Antibody substitutions at a helical site on HxsD

The target is the His-Xaa-Ser system protein HxsD from Chryseobacterium, or possibly one domain of it. The antibody Fv sits against a largely helical surface that mixes aromatic and charged side chains.

Target: MREIKFIDTTLAFSLDKSLYNESVIYKCFYWYLGDYSFDLLDNVNHFRITLKSKAARPFDEEELIFRIKNDLADYKLRAIINHETQNIRELIIAKALSNYEEETIMSSIVSDPVGFDPNAIH

Starting Fv: VH: EVKLVESGGGLVQPGGSRKLSCAASGFTFSDYNMAWVRQAPGKGPEWVAFIFMGSNVAYYADTVTGRFTISRENAKNTLYLEMSSLRSEDTAMYYCARVKHGSGGTAYTDYWGQGTSVTVSS VL: DVVMTQTPLSLPVSLGDQASISCRSSQSLVNRYGNNLLHWYLQKPGQSPKLLIYKASDRASGVPDRFSGSGSGTDFTLKISRVEAEDLGVYFCSQQLYIESTFGGGTKLEIK

The two are predicted to dock like this:
Amino acid sequence: MREIKFIDTTLAFSLDKSLYNESVIYKCFYWYLGDYSFDLLDNVNHFRITLKSKAARPFDEEELIFRIKNDLADYKLRAIINHETQNIRELIIAKALSNYEEETIMSSIVSDPVGFDPNAIH
Amino acid sequence: EVKLVESGGGLVQPGGSRKLSCAASGFTFSDYNMAWVRQAPGKGPEWVAFIFMGSNVAYYADTVTGRFTISRENAKNTLYLEMSSLRSEDTAMYYCARVKHGSGGTAYTDYWGQGTSVTVSS
Amino acid sequence: DVVMTQTPLSLPVSLGDQASISCRSSQSLVNRYGNNLLHWYLQKPGQSPKLLIYKASDRASGVPDRFSGSGSGTDFTLKISRVEAEDLGVYFCSQQLYIESTFGGGTKLEIK
Repeated sequence: MREIKFIDTTLAFSLDKSLYNESVIYKCFYWYLGDYSFDLLDNVNHFRITLKSKAARPFDEEELIFRIKNDLADYKLRAIINHETQNIRELIIAKALSNYEEETIMSSIVSDPVGFDPNAIH
Repeated sequence: EVKLVESGGGLVQPGGSRKLSCAASGFTFSDYNMAWVRQAPGKGPEWVAFIFMGSNVAYYADTVTGRFTISRENAKNTLYLEMSSLRSEDTAMYYCARVKHGSGGTAYTDYWGQGTSVTVSS
Repeated sequence: DVVMTQTPLSLPVSLGDQASISCRSSQSLVNRYGNNLLHWYLQKPGQSPKLLIYKASDRASGVPDRFSGSGSGTDFTLKISRVEAEDLGVYFCSQQLYIESTFGGGTKLEIK
């Protein structure tokens, strides 16, 4: 998170496109949408994120930044794991198709983490 | 008044294709996440696909991944579901659904359309 | 993966009776803010589902106060204090703790 600005009830910051894609960003901020207005501006080299509190009173800037950093890291890790296991699954399937009598095709290939909410993990 | 009107259903042969549309009115369509939910006769609803506001970032149920594509045209207030490689188990009433976000990380479907019927039969 | 189990599958009542419908989830539906992401829907004959209760206990707009939701974690209950003819139909519970929501199989509220 770079270029962090607070103005009234609005937090704005930039995310590097080499580190974050649109999918990770939307998945991360899905759970913020009830408490914040979310806006994503797709610039050439970065995404510009704006969160405006829907409550009239100010929020704790440091707590919000800390929570966002943790949630972004969590959703980025999930994206890396999903990509790594997808490549392994594709290799296993390709190998199985070339050898009819070997390898059990992994019918329970690691569940897609679709709908995974970090708030639900304990 | 929130209004969601689905169209494009009908009878289709196995392996066939369909494109469903949902016309939205009575709210700012681009501010809302949207979903498709289906209901087979005599059964509970089943979530099919989800699309984020302001983008074409999407999620799919495992039962339809690779066969269905959700999309939206915010300028036309329209949600779409492109369905291919249809199977008999895809036979259902298909509902356009709006997702509302509340405070404290809450989300729920607050409006359903009237539905459009898709029957996959030989 | 979150399995929603409703009981009973059918609930015959007389008009004016109290009705009670149970919903159980395979895992806790409490988020980090302490909110239960369990919702109730009513589907009247020939209609689409309509939101009745959200967050386990909050009534949707226009829902009469004879409807009340309770419970937390994995066990939830919908109560109707005095059943009216307009209350007949199929009731579904749903979790939206995940983007992939899941629904119960339904409870049909019908006249004895």

Every structure and binding outcome here is computed rather than measured. Numbering is sequential along each chain, not by an antibody scheme. Antibody residues are always marked heavy or light, and all others belong to HxsD. Each candidate is made from and compared with the baseline, the best design so far.

1. Proline goes in place of heavy Gly104 (CDR-H3), glycine in place of light Arg32 (CDR-L1), and arginine in place of light Tyr98 (CDR-L3). The original glycine's backbone hydrogen-bonds to Asp35, and the tyrosine rests on Gly115 and Phe116. Light Arg32 salt-bridges to Asp71 and contacts Asn119 and the like-charged Arg67. Predicted binding is weaker. The pose shifts, the hydrogen bond and salt bridge disappear, and light Arg98 retains only Gly115. The polar losses are plausible causes, though neither is isolated.

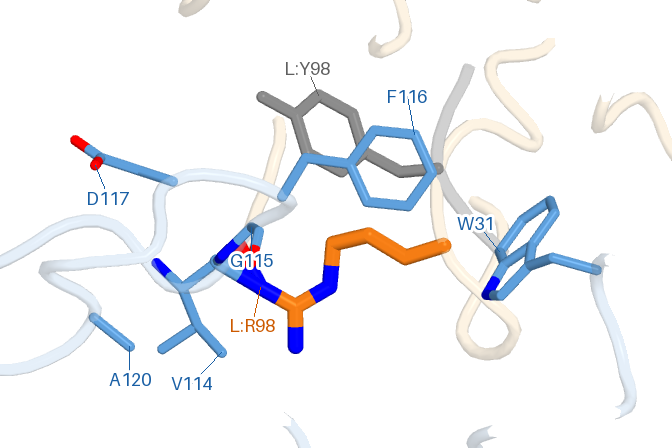
Arginine in place of light Tyr98 near Gly115 and Phe116, with the old side chain gray, the new one orange and target residues blue. Dashes in these pictures mark polar contacts in a single prediction; the discussion ignores those that don't recur across predictions.

2. Aspartate goes in place of heavy Ser103, a CDR-H3 residue that grazes Gly34 and Asp35. The calculation disfavors it. The new carboxylate lies close to Asp35, so charge repulsion is the likely reason.

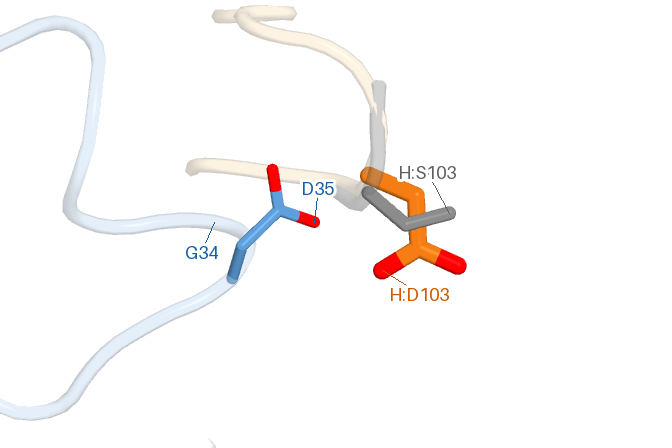
Aspartate in place of heavy Ser103, beside Gly34 and Asp35.

3. This candidate has proline in place of heavy Phe52 and glycine in place of heavy Tyr59 (both CDR-H2), plus threonine in place of light Ile99 (CDR-L3). The phenylalanine lies against Tyr26, Lys27 and Tyr30, the tyrosine against Lys27, and the isoleucine against Tyr30. Predicted binding is far weaker. No reliable pose emerges, probably because so much nonpolar packing is removed together.

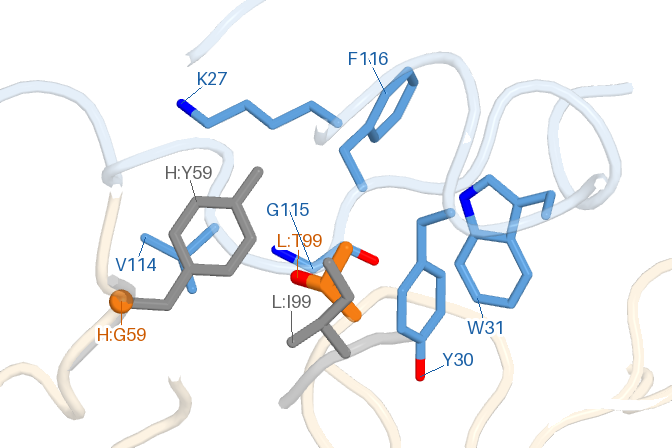
Threonine in place of light Ile99 and glycine in place of heavy Tyr59, laid onto the earlier pose near Lys27, Tyr30 and Trp31.

4. Here leucine goes in place of heavy Phe52, tyrosine in place of heavy Met53, and phenylalanine in place of light Tyr33. Heavy Phe52 covers Tyr26, Lys27 and Tyr30, its neighbor brushes Leu33, and light Tyr33 hydrogen-bonds to Arg67. The candidate is predicted to bind more weakly. Heavy Tyr53 gains packing against Leu33 and a hydrogen bond to the Phe38 backbone. However, the leucine misses Lys27, the bond to Arg67 goes with the hydroxyl, and packing elsewhere on Glu22 and Arg67 is lost. The losses apparently outweigh the gains.

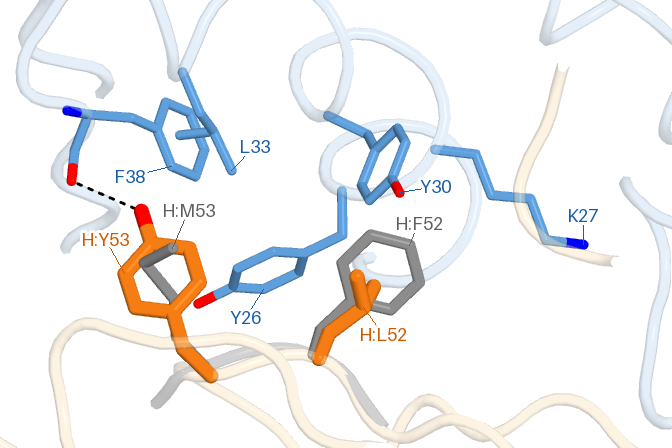
Leucine in place of heavy Phe52 and tyrosine in place of heavy Met53, with Tyr26, Lys27, Tyr30, Leu33 and Phe38.

5. Glycine goes in place of heavy Ser55, which touches Tyr26 from CDR-H2. Predicted binding is essentially unchanged, and the baseline stays. The glycine makes no lasting contact, suggesting that the serine contributes little.

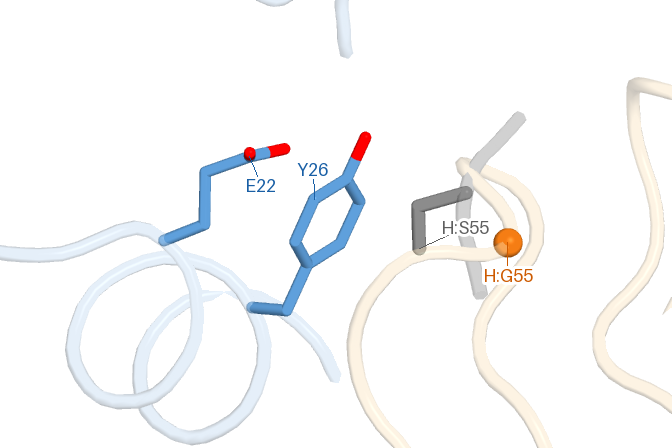
Glycine in place of heavy Ser55, near Glu22 and Tyr26.

6. Phenylalanine goes in place of heavy His101 (CDR-H3), which contacts Tyr30 and Leu33 and hydrogen-bonds to the Tyr30 backbone. The substitution is disfavored by the calculation. The new ring keeps both packing partners in a shifted pose, but it has no nitrogen to make the hydrogen bond, which probably explains the loss.

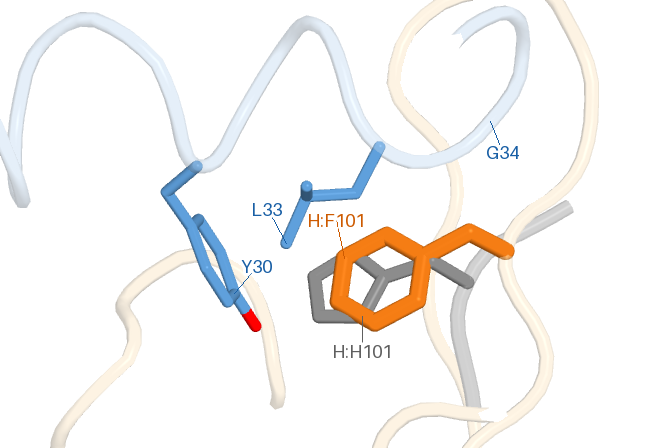
Phenylalanine in place of heavy His101, with Tyr30, Leu33 and Gly34.

7. This candidate puts leucine in place of heavy Phe52, tryptophan in place of heavy Ala107 (CDR-H3), and glutamate in place of light Arg32. Both original heavy residues touch Tyr30, while the arginine pairs with Asp71. It is predicted to bind far more weakly and cannot be placed with confidence. An acid facing Asp71 and a bulky ring crowding Tyr30 are both suspects, as is the loss of the phenylalanine.

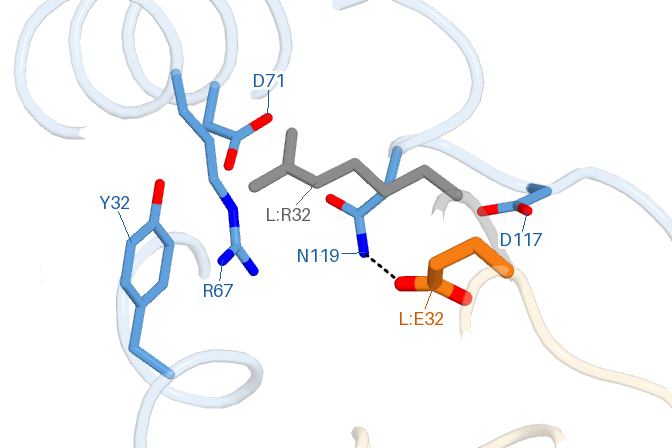
Glutamate in place of light Arg32, near Arg67, Asp71 and Asn119.

8. Tryptophan goes in place of heavy Gly54 (CDR-H2), which only skims Tyr26. The calculation is about neutral, so glycine stays. The indole lies against Tyr26, Leu33 and Phe38, and the pose moves. That rearrangement may offset the added packing.

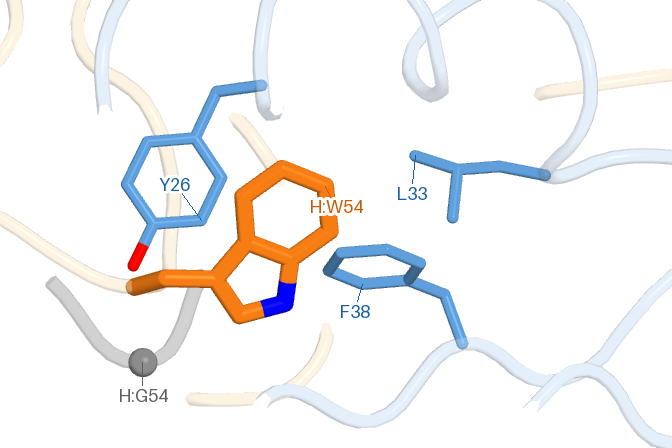
Tryptophan in place of heavy Gly54, with Tyr26, Leu33 and Phe38.

9. Arginine goes in place of heavy Val57 (CDR-H2), which nestles against Glu22, Ser23 and Tyr26. Predicted binding is weaker. The arginine forms a salt bridge with Glu22, but the pose shifts: heavy Phe52 trades Tyr30 for Leu33, heavy Ser55 leaves Tyr26, and heavy Gly104 loses its bond to Asp35. The new charge pair seems not to repay the disruption.

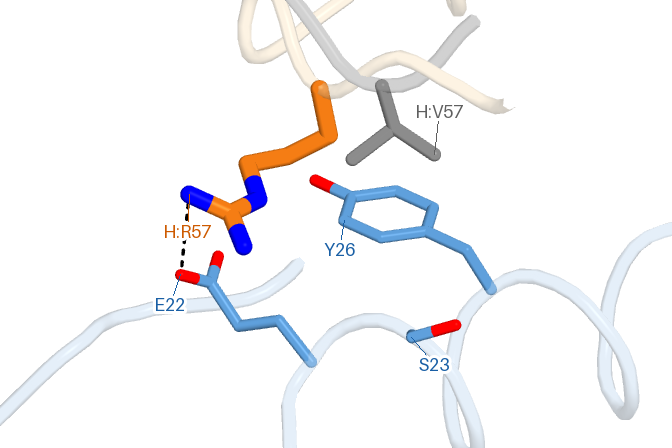
Arginine in place of heavy Val57, beside Glu22, Ser23 and Tyr26.

10. Leucine goes in place of light Asn31 (CDR-L1), which has only marginal contact with Asn119. The calculation disfavors this candidate and yields no dependable pose. So faint a contact does not explain the result.

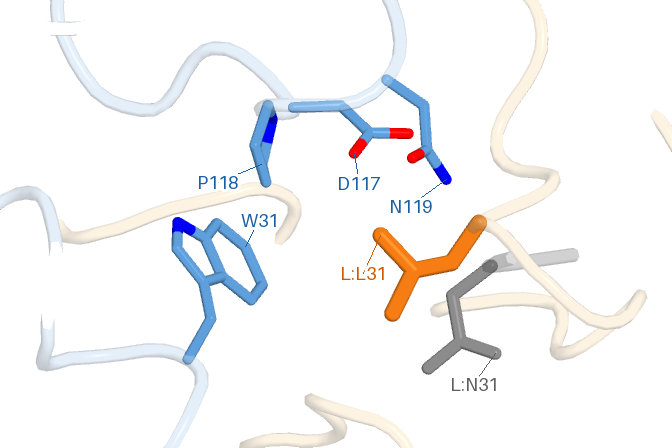
Leucine in place of light Asn31, near Trp31, Asp117 and Asn119.

11. Proline goes in place of heavy Ala107, which rests on Tyr30. The candidate is predicted to bind more tightly and becomes the baseline. Proline keeps Tyr30 and also reaches Trp31. Its compact ring probably fills space beside these aromatics and may stiffen CDR-H3.

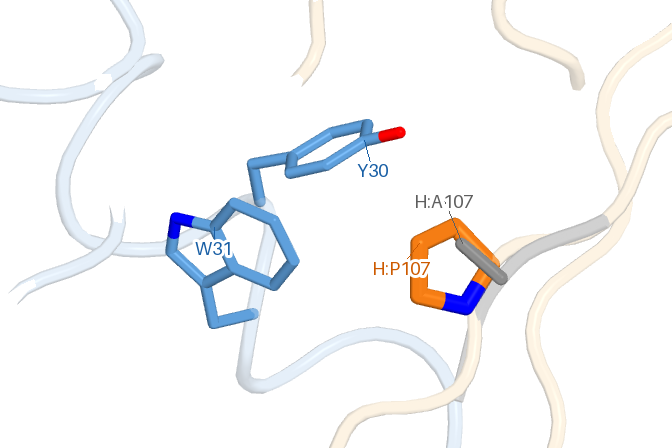
Proline in place of heavy Ala107, against Tyr30 and Trp31.

12. Leucine goes in place of heavy Gly102, tyrosine in place of heavy Ser103, and histidine in place of light Arg32. The heavy pair brushes Gly34, the serine also grazing Asp35, while the arginine salt-bridges to Asp71 and, in this baseline, hydrogen-bonds to Asn119. Predicted binding is weaker. The leucine adds no contact, the tyrosine leans on Asp35, and the histidine holds nothing steadily. Losing the arginine's polar contacts is a likely contributor.

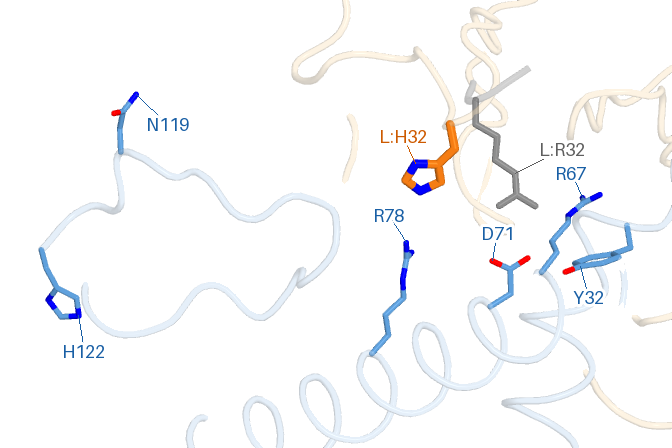
Histidine in place of light Arg32, near Arg67, Asp71 and Asn119.

13. Lysine goes in place of light Tyr98, which now rests on Phe116. The calculation favors it, and it is carried forward. Lysine contacts Gly115 instead, which hardly explains the gain. Attraction to nearby Asp117 is conceivable, though no salt bridge appears. Arginine here in candidate 1 came with other substitutions, so it does not test that idea.

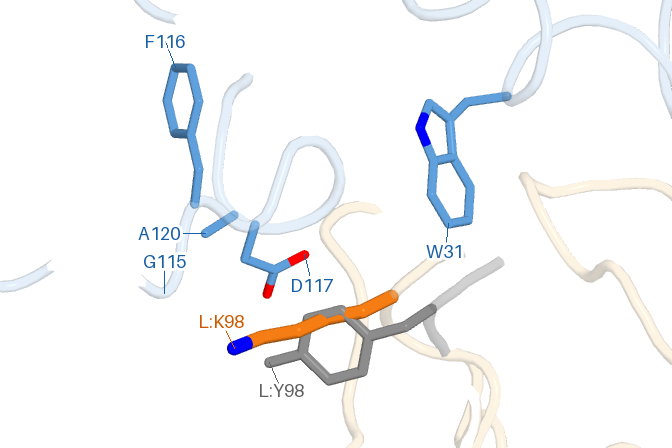
Lysine in place of light Tyr98, with Gly115, Phe116 and Asp117.

14. Serine goes in place of light Ile99, a packing partner of Tyr30. This candidate is predicted to bind more weakly. Serine merely grazes Trp31, and heavy Asn33 in CDR-H1 also loses contact with Tyr30. A small polar group probably leaves that ring poorly covered.

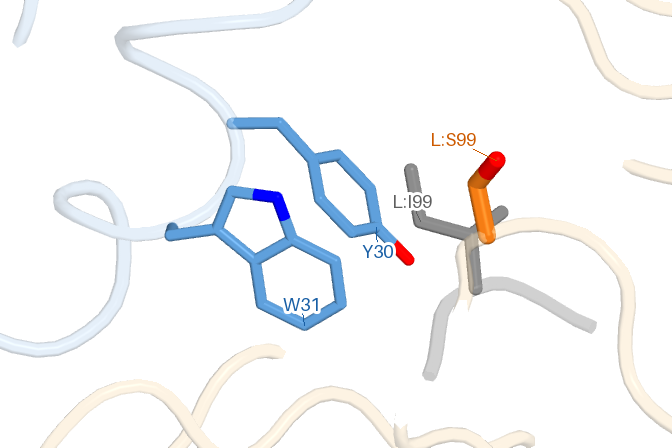
Serine in place of light Ile99, beside Tyr30 and Trp31.

15. Phenylalanine in place of heavy His101 is tried on the updated baseline, where histidine still touches Tyr30 and Leu33 and bonds to the Tyr30 backbone. Predicted binding is again weaker. The ring adds Gly34 to its contacts, but the hydrogen bond is gone and heavy Val57 leaves Glu22. Extra packing seems a poor replacement for that bond.

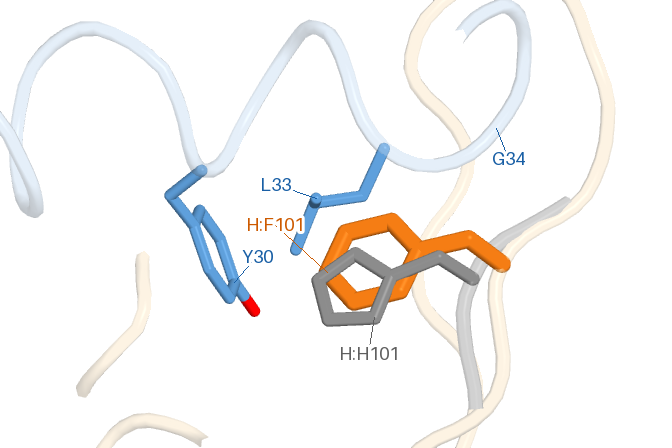
Phenylalanine in place of heavy His101, near Tyr30, Leu33 and Gly34.

16. Lysine goes in place of heavy Phe52, the ring spanning Tyr26, Lys27 and Tyr30. The calculation strongly disfavors it, and no trustworthy pose results. Lysine presumably sacrifices aromatic packing while bringing a positive charge next to Lys27.

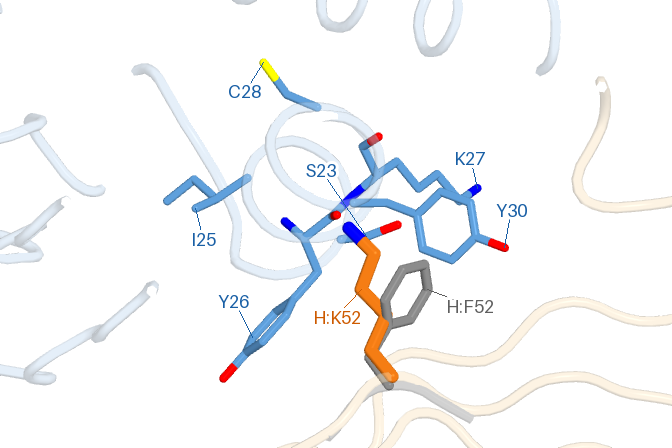
Lysine in place of heavy Phe52, laid onto the earlier pose with Tyr26, Lys27 and Tyr30.

17. This candidate has leucine in place of heavy Tyr59, tyrosine in place of heavy Thr109 (CDR-H3), and isoleucine in place of light Leu97 (CDR-L3). Heavy Tyr59 contacts Lys27, the threonine has no stable target contact, and light Leu97 skims Trp31. Predicted binding is stronger, and all three are kept. Their own contacts look much the same, but light Ile99 gains packing against Trp31. The benefit may be indirect, and no single substitution can be credited.

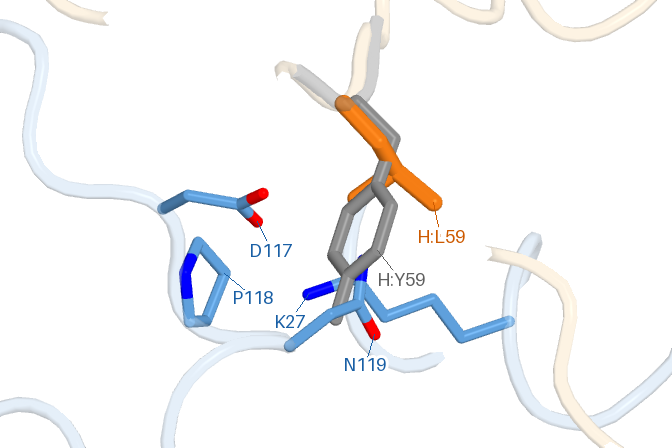
Leucine in place of heavy Tyr59 near Lys27, with the old binder laid onto the new pose.

Candidate 17 is the best overall, with far stronger predicted binding than the start and a confidently modelled interface. It carries heavy Leu59, heavy Pro107, heavy Tyr109, light Ile97 and light Lys98.

Final Fv: VH: EVKLVESGGGLVQPGGSRKLSCAASGFTFSDYNMAWVRQAPGKGPEWVAFIFMGSNVALYADTVTGRFTISRENAKNTLYLEMSSLRSEDTAMYYCARVKHGSGGTPYYDYWGQGTSVTVSS VL: DVVMTQTPLSLPVSLGDQASISCRSSQSLVNRYGNNLLHWYLQKPGQSPKLLIYKASDRASGVPDRFSGSGSGTDFTLKISRVEAEDLGVYFCSQQIKIESTFGGGTKLEIK

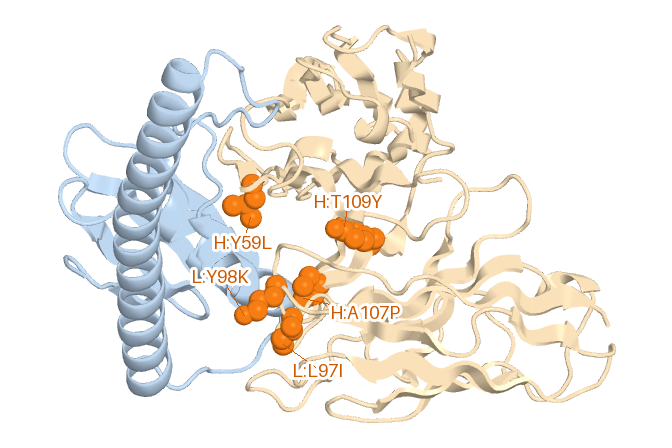
The final complex, with HxsD pale blue, the Fv pale orange and side chains that differ from the start as orange spheres.

The predictions favor a binder that surrounds Tyr30 and its neighbors Tyr26, Lys27 and Trp31 with well-fitted nonpolar groups. That means aromatic rings at heavy 52 and heavy 50 (the latter never varied), compact proline at heavy 107, and aliphatic side chains at heavy 57 and light 99. Leucine serves at heavy 59, at least with its companion substitutions, and lysine is preferred to tyrosine at light 98.

The polar contacts to preserve are heavy His101 to the Tyr30 backbone, the heavy Gly104 backbone to Asp35, and light Arg32 to Asp71, although the last two positions change only in combinations. The calculation argues against an acid beside Asp35, lysine at heavy 52, arginine at heavy 57, a small polar residue at light 99 and leucine at light 31. Added contacts at the rim bring no predicted gain here when they shift the pose or cost existing ones.